Mutating a nanobody against a bacterial DUF1329 protein

The starting design was a nanobody that sat across a patch of strands and loops on a bacterial DUF1329 domain-containing protein, holding on mainly through CDR1, CDR2 and nearby framework. All structures and outcomes here were computed, and no affinity was measured.

Target sequence: MTRLPVVAFALLTAAAVEPQVLTELPRAANGRPDLSGVWQTLNTAHWNLEPHVSDYPVLLELGAQFAVPPGPGVVVGGEIPYLPEARAERDRRFENRLADDPEGKCYMGGVPRSTYMPYPFQILQNERDIVIYYQFATAFRRIFVDGKEEAPLDSWMGWSNGRWDGDTFVVEVTGLNGLTWLDRAGNYASGNARITERYTPLGPNHLQYEATIEDPTVFSRPWTIRMPLYRIVDEDFRVLEFKCEPYAEEKIYGHLRKPGTEPPAGASSR

Starting nanobody: QVQLQESGGGLVQAGGSLRLSCAASGSISSNDIAGWYRQAPGKQREFVAISWDSFTYAAGSVKGRFTISRDNAKNTVYLQMNSLEPEDTAVYYCNVNTRHGEYWGQGTQVTVSA

Numbering is sequential along each chain, so residues numbered above 114 always belong to the target. The binder's Trp52 lay against target Leu124, Val131 and the turn between them, while Asn31 and Asp53 hydrogen-bonded to Asn126 in that turn. Binder Asp32 paired with target Arg142. From the framework, Phe47 rested on target Thr138 and Phe140, and Glu46 formed a salt bridge with Lys243.

The first candidate, S30N, changed a CDR1 serine that grazed target Arg128. The prediction was essentially unchanged, and the starting design remained the working design. Asn30 found no lasting partner, which suggested that this edge position contributed little.

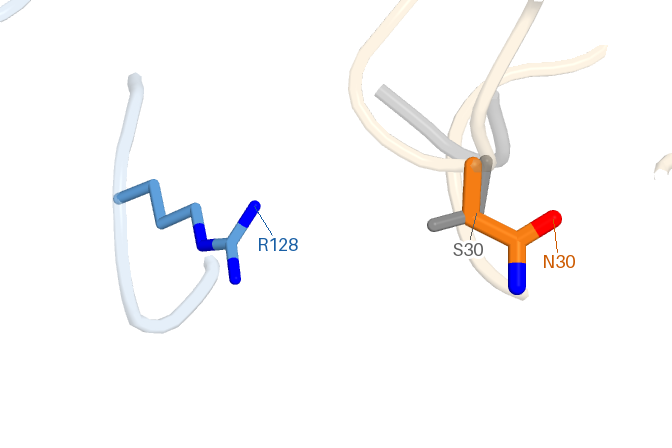
S30N near Arg128, with the old side chain in gray, the new one in orange and target residues in blue. Throughout, dashed lines are the polar contacts of just the one model drawn; the text goes by what most predictions agree on, which may be fewer bonds.

I50E/D53A/F55W altered CDR2, where Ile50 rested on target Phe140, Asp53 hydrogen-bonded to Asn126 and Phe55 lay on Leu124. It underperformed badly in silico. No reliable binding mode emerged. A charge against an aromatic ring, a deleted hydrogen bond and a bulkier ring were all plausible causes, but could not be separated.

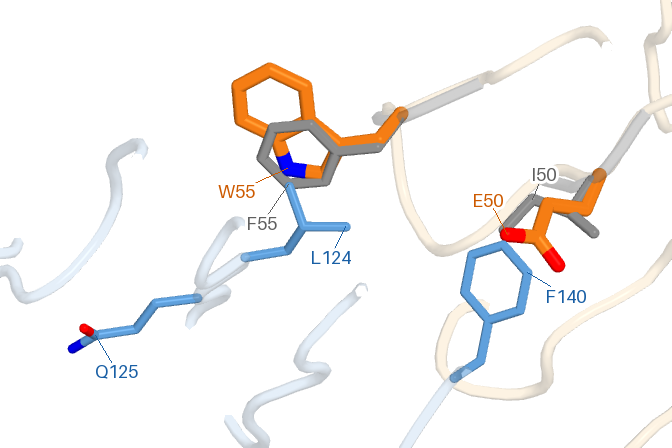
I50E and F55W overlaid on the earlier pose, with target Leu124, Gln125 and Phe140.

F55Y/Y57I/H100K replaced the rings lying on target Leu124 and Tyr133, along with a CDR3 histidine that brushed Glu149. This candidate came out ahead in the prediction and became the working design. Tyr55 kept the Leu124 contact and added a hydrogen bond to the Gln125 backbone, Ile57 covered Leu124 and Tyr133, and Lys100 formed a salt bridge with Glu149. The nanobody also shifted, letting its Ser61 hydrogen-bond to target Glu241. Tyrosine may suit a spot where a nonpolar side chain adjoins accessible backbone, though no single mutation could be credited.

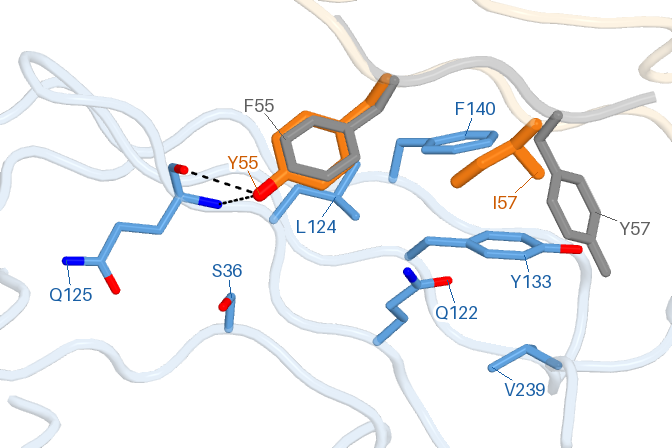
Y57I and F55Y among target residues including Leu124, Gln125, Tyr133 and Phe140.

K100E reversed the charge of the lysine paired with target Glu149. It was predicted to be harmless, but with no gain, Lys100 stayed. Glu100 made no consistent contact. The salt bridge therefore seemed dispensable, pointing toward the CDR2 mutations as the source of the previous improvement.

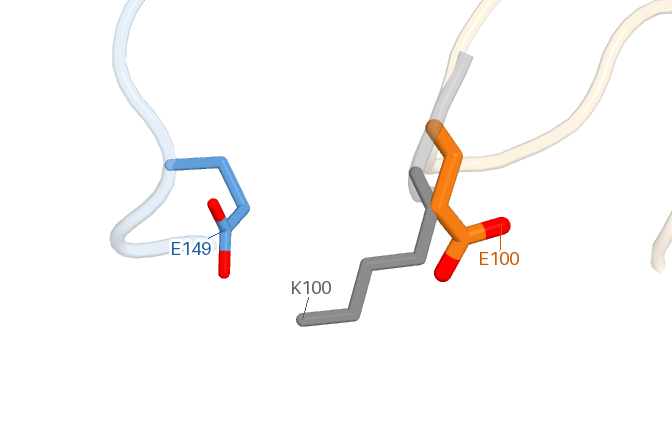
K100E beside target Glu149.

W52Q exchanged the tryptophan that spanned target Leu124 to Asn126 and Asp129 to Val131. The candidate fell far behind in the prediction, and could not be placed on the target with confidence. Glutamine is smaller, flexible and polar, and presumably could not replace the broad, flat surface of the indole ring.

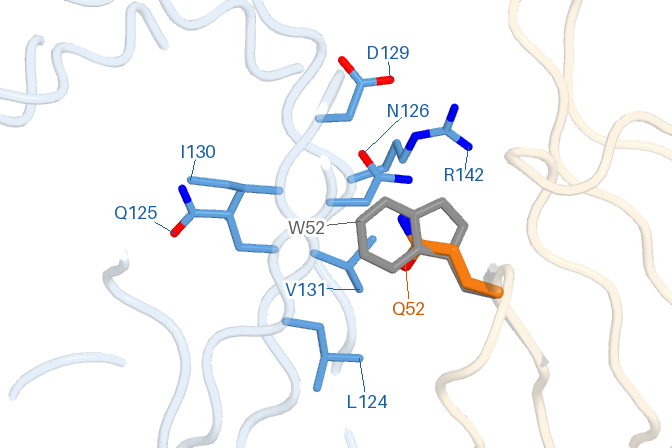
W52Q overlaid on the earlier pose, with target Leu124, Asn126, Asp129, Val131 and their neighbors.

I33F/W52I/I57Y changed that tryptophan together with Ile33, which lay on target Val131 and Arg142, and Ile57, which lay on Leu124 and Tyr133. The combination was expected to hurt severely. Again there was no trustworthy binding mode. This fitted a need for a large ring at position 52, beyond mere hydrophobicity, although the other mutations may have contributed.

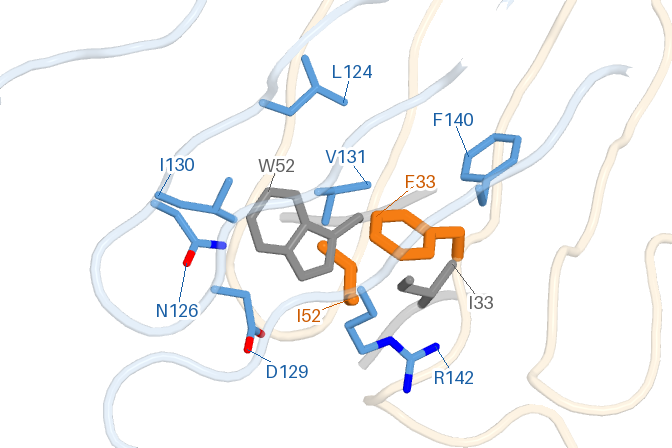
W52I and I33F, with target residues including Leu124, Val131, Phe140 and Arg142.

A34V enlarged a CDR1 alanine that had no regular contact with the target. It made no appreciable difference in silico and was not kept. Val34 also stayed clear of the target. The bridge from binder Lys100 to Glu149 disappeared, another sign that it mattered little.

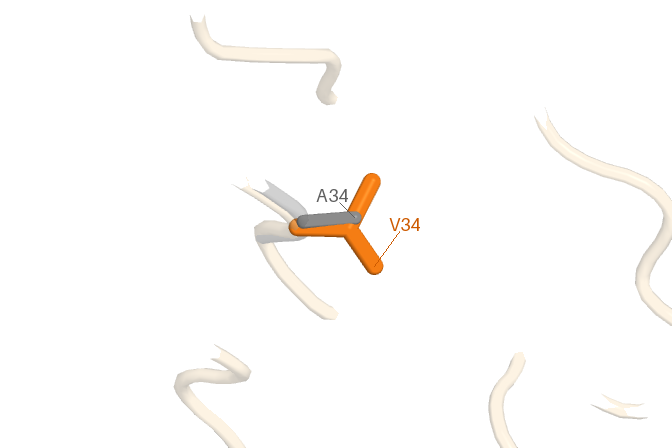
A34V, with no target residue close enough to be drawn.

I33L moved the branch point of the side chain resting on target Val131 and Arg142. It outperformed the working design in silico and took its place. Leu33 made only light contact with Val131, Phe140 and Arg142, so the contacts did not explain the gain. Perhaps leucine's shape let the neighboring binder residues settle more comfortably.

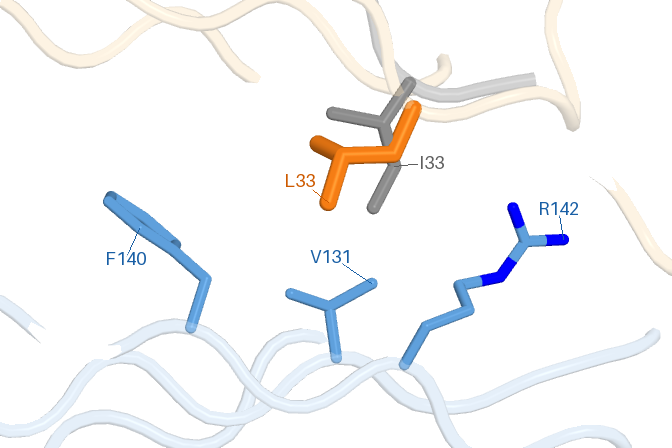
I33L facing target Val131, Phe140 and Arg142.

N31E/D32N/D53L reworked the binder's polar contacts. Asn31 hydrogen-bonded to target Asn126 and Asp129, Asp32 by now only skimmed Arg142, and Asp53 hydrogen-bonded to Asn126. The set was predicted to be very harmful. Glu31 retained only a backbone hydrogen bond with Arg142, Asn32 stayed marginal, and Leu53 touched Asn126 without bonding to it. Binder Tyr55 also lost its bond to Gln125. The turn probably needed matched polar partners, and a glutamate near Asp129 may have added repulsion.

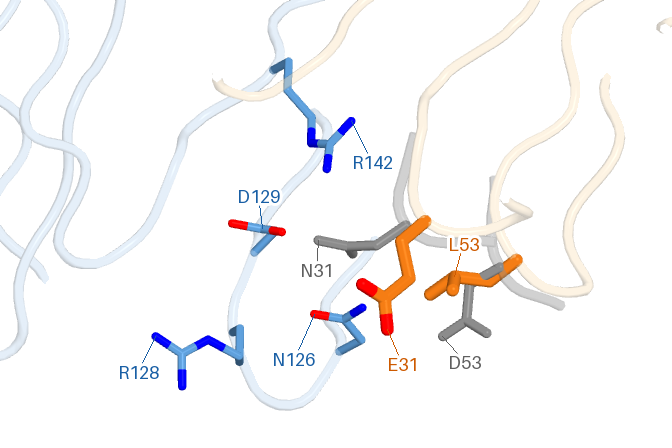
N31E and D53L, with target Asn126, Arg128, Asp129 and Arg142.

S54E put a charge on a CDR2 position with no stable target contact. The candidate came out level, leaving the working design as it was. Glu54 likewise engaged nothing, and was presumably accommodated by solvent.

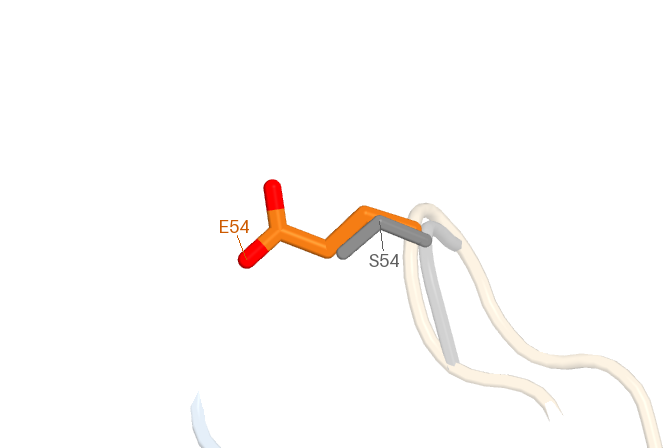
S54E, with no target residue within drawing range.

D32L replaced the aspartate at the fringe of target Arg142. On its own, this mutation was expected to hurt. Leu32 touched the arginine just as lightly, so the contacts offered little explanation. An acid near a positive side chain may help even without a steady salt bridge, or aspartate may have supported the shape of CDR1.

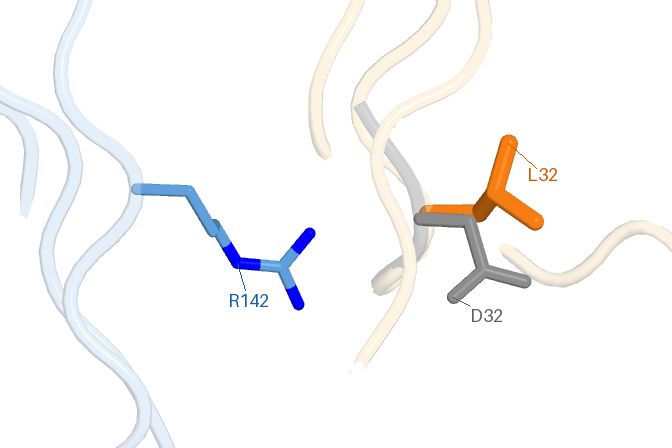
D32L next to target Arg142.

D53V/N97F/T98W made three polar positions hydrophobic. Asp53 bonded to target Asn126, Asn97 lay on Arg142 with a backbone hydrogen bond, and Thr98 brushed Arg142, Phe144 and Trp159. The prediction put this candidate far behind. Phe97 packed against all three of those residues, while Trp98 only grazed the two aromatics, and the hydrogen bonds at positions 53 and 97 were gone. The added packing apparently could not make up for the losses.

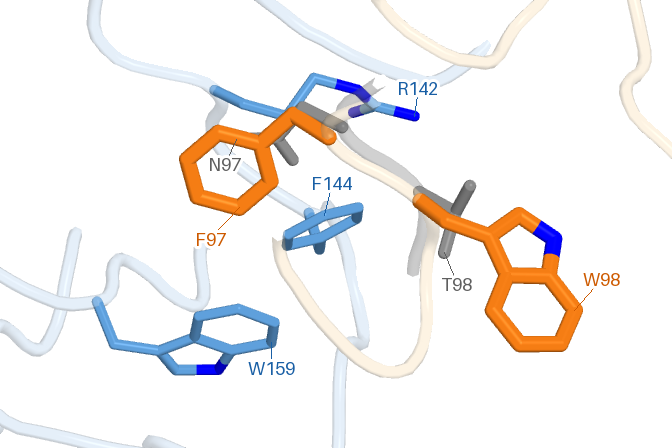
N97F and T98W, with target Arg142, Phe144 and Trp159.

S30D/L33W/T98N changed residues that were all in light contact: Ser30 with target Arg128, Leu33 with Val131, Phe140 and Arg142, and Thr98 with Arg142, Phe144 and Trp159. It underperformed in silico. Asp30 did not pair with Arg128, and Asn98 remained peripheral. Trp33 packed more fully on Val131 and Phe140, but binder Gly60 lost its backbone hydrogen bond to Glu241. The large ring may have nudged the nanobody out of position.

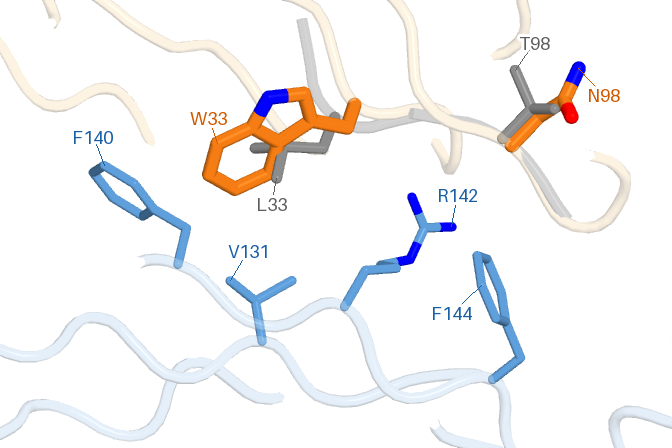
L33W and T98N, with target Val131, Phe140, Arg142 and Phe144.

S29T/L33F/S54V paired a change to Leu33, beside target Val131, Phe140 and Arg142, with changes to two serines that had no steady partners. These mutations were predicted to be harmful together. Thr29 and Val54 stayed out of the interface. Phe33 packed on Val131 and Phe140, while binder Asp53 lost its hydrogen bond to Asn126. As with tryptophan, extra bulk here may have disturbed contacts elsewhere, though neither ring was tested alone.

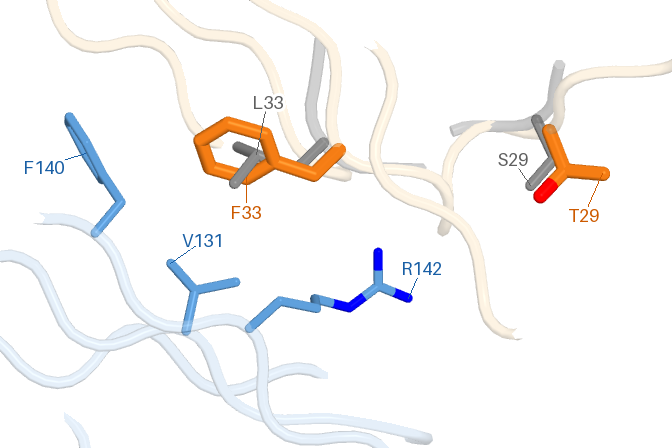
L33F and S29T, with target Val131, Phe140 and Arg142.

A58Y introduced a ring where a CDR2 alanine had no persistent target contact. It was expected neither to help nor to hurt, and was not carried forward. Tyr58 found no partner either, and new packing between binder Ile57 and target Phe140 brought no evident benefit.

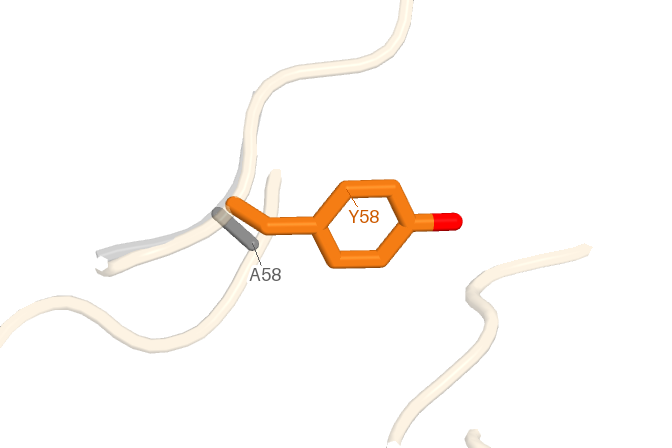
A58Y, with no target residue near enough to show.

D53Q/T98M/K100S replaced the aspartate bonded to target Asn126, the threonine skimming Arg142, Phe144 and Trp159, and the lysine paired with Glu149. It underperformed by a wide margin in silico. Gln53 scarcely reached Asn126, Met98 and Ser100 made only glancing contacts, and binder Tyr55 lost its bond to Gln125. Since position 100 had tolerated even a charge reversal, the loss of Asp53 was the leading suspect.

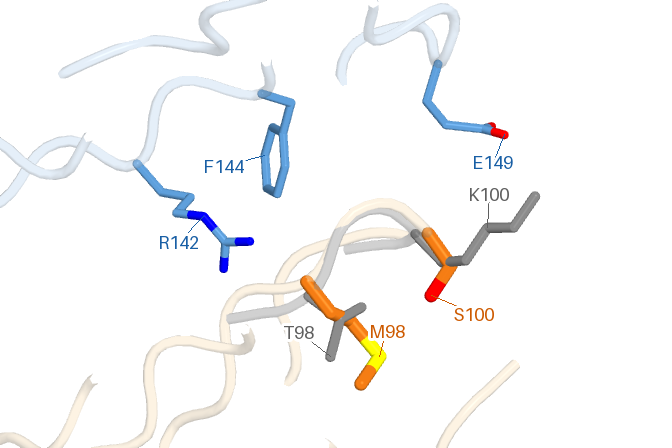
T98M and K100S, with target Arg142, Phe144 and Glu149.

The best design overall carried I33L/F55Y/Y57I/H100K. It came out far ahead of the starting design in the prediction, with a confidently modelled interface.

Final nanobody: QVQLQESGGGLVQAGGSLRLSCAASGSISSNDLAGWYRQAPGKQREFVAISWDSYTIAAGSVKGRFTISRDNAKNTVYLQMNSLEPEDTAVYYCNVNTRKGEYWGQGTQVTVSA

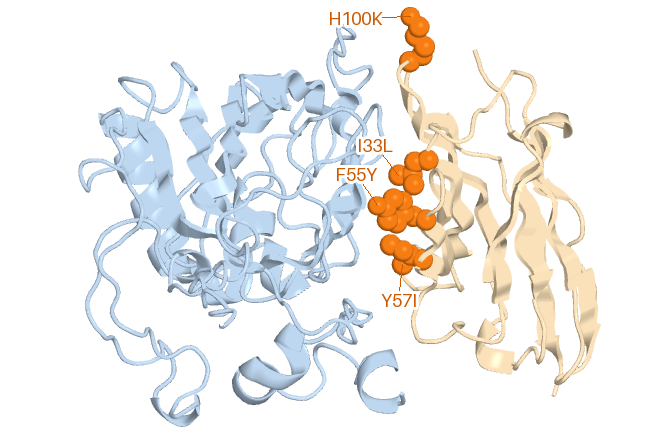
The final complex, with the target in pale blue, the binder in pale orange and the mutated side chains as orange spheres.

For this target, the predictions favored a broad aromatic side chain at binder position 52, with tryptophan covering the region from Leu124 to Val131. Around it they favored short hydrogen-bonding residues, Asn31 and Asp53, facing the Asn126 turn, and the acidic Asp32 near Arg142. Every candidate that replaced Asp53 fared much worse, although each carried other mutations. Over the nonpolar strand surface, the preferred set was Leu33, Ile57 and Tyr55, whose hydroxyl could reach the target backbone. Binder Phe47 and Ile50 on Phe140, and Asn97 on Arg142, completed the core but were not tested individually.

Binder positions 30, 34, 54, 58 and 100 tolerated the single mutations tried, without gaining from them. The predictions argued against shrinking Trp52 or trading the polar contacts for hydrophobic bulk and, less firmly, against aromatic rings at position 33.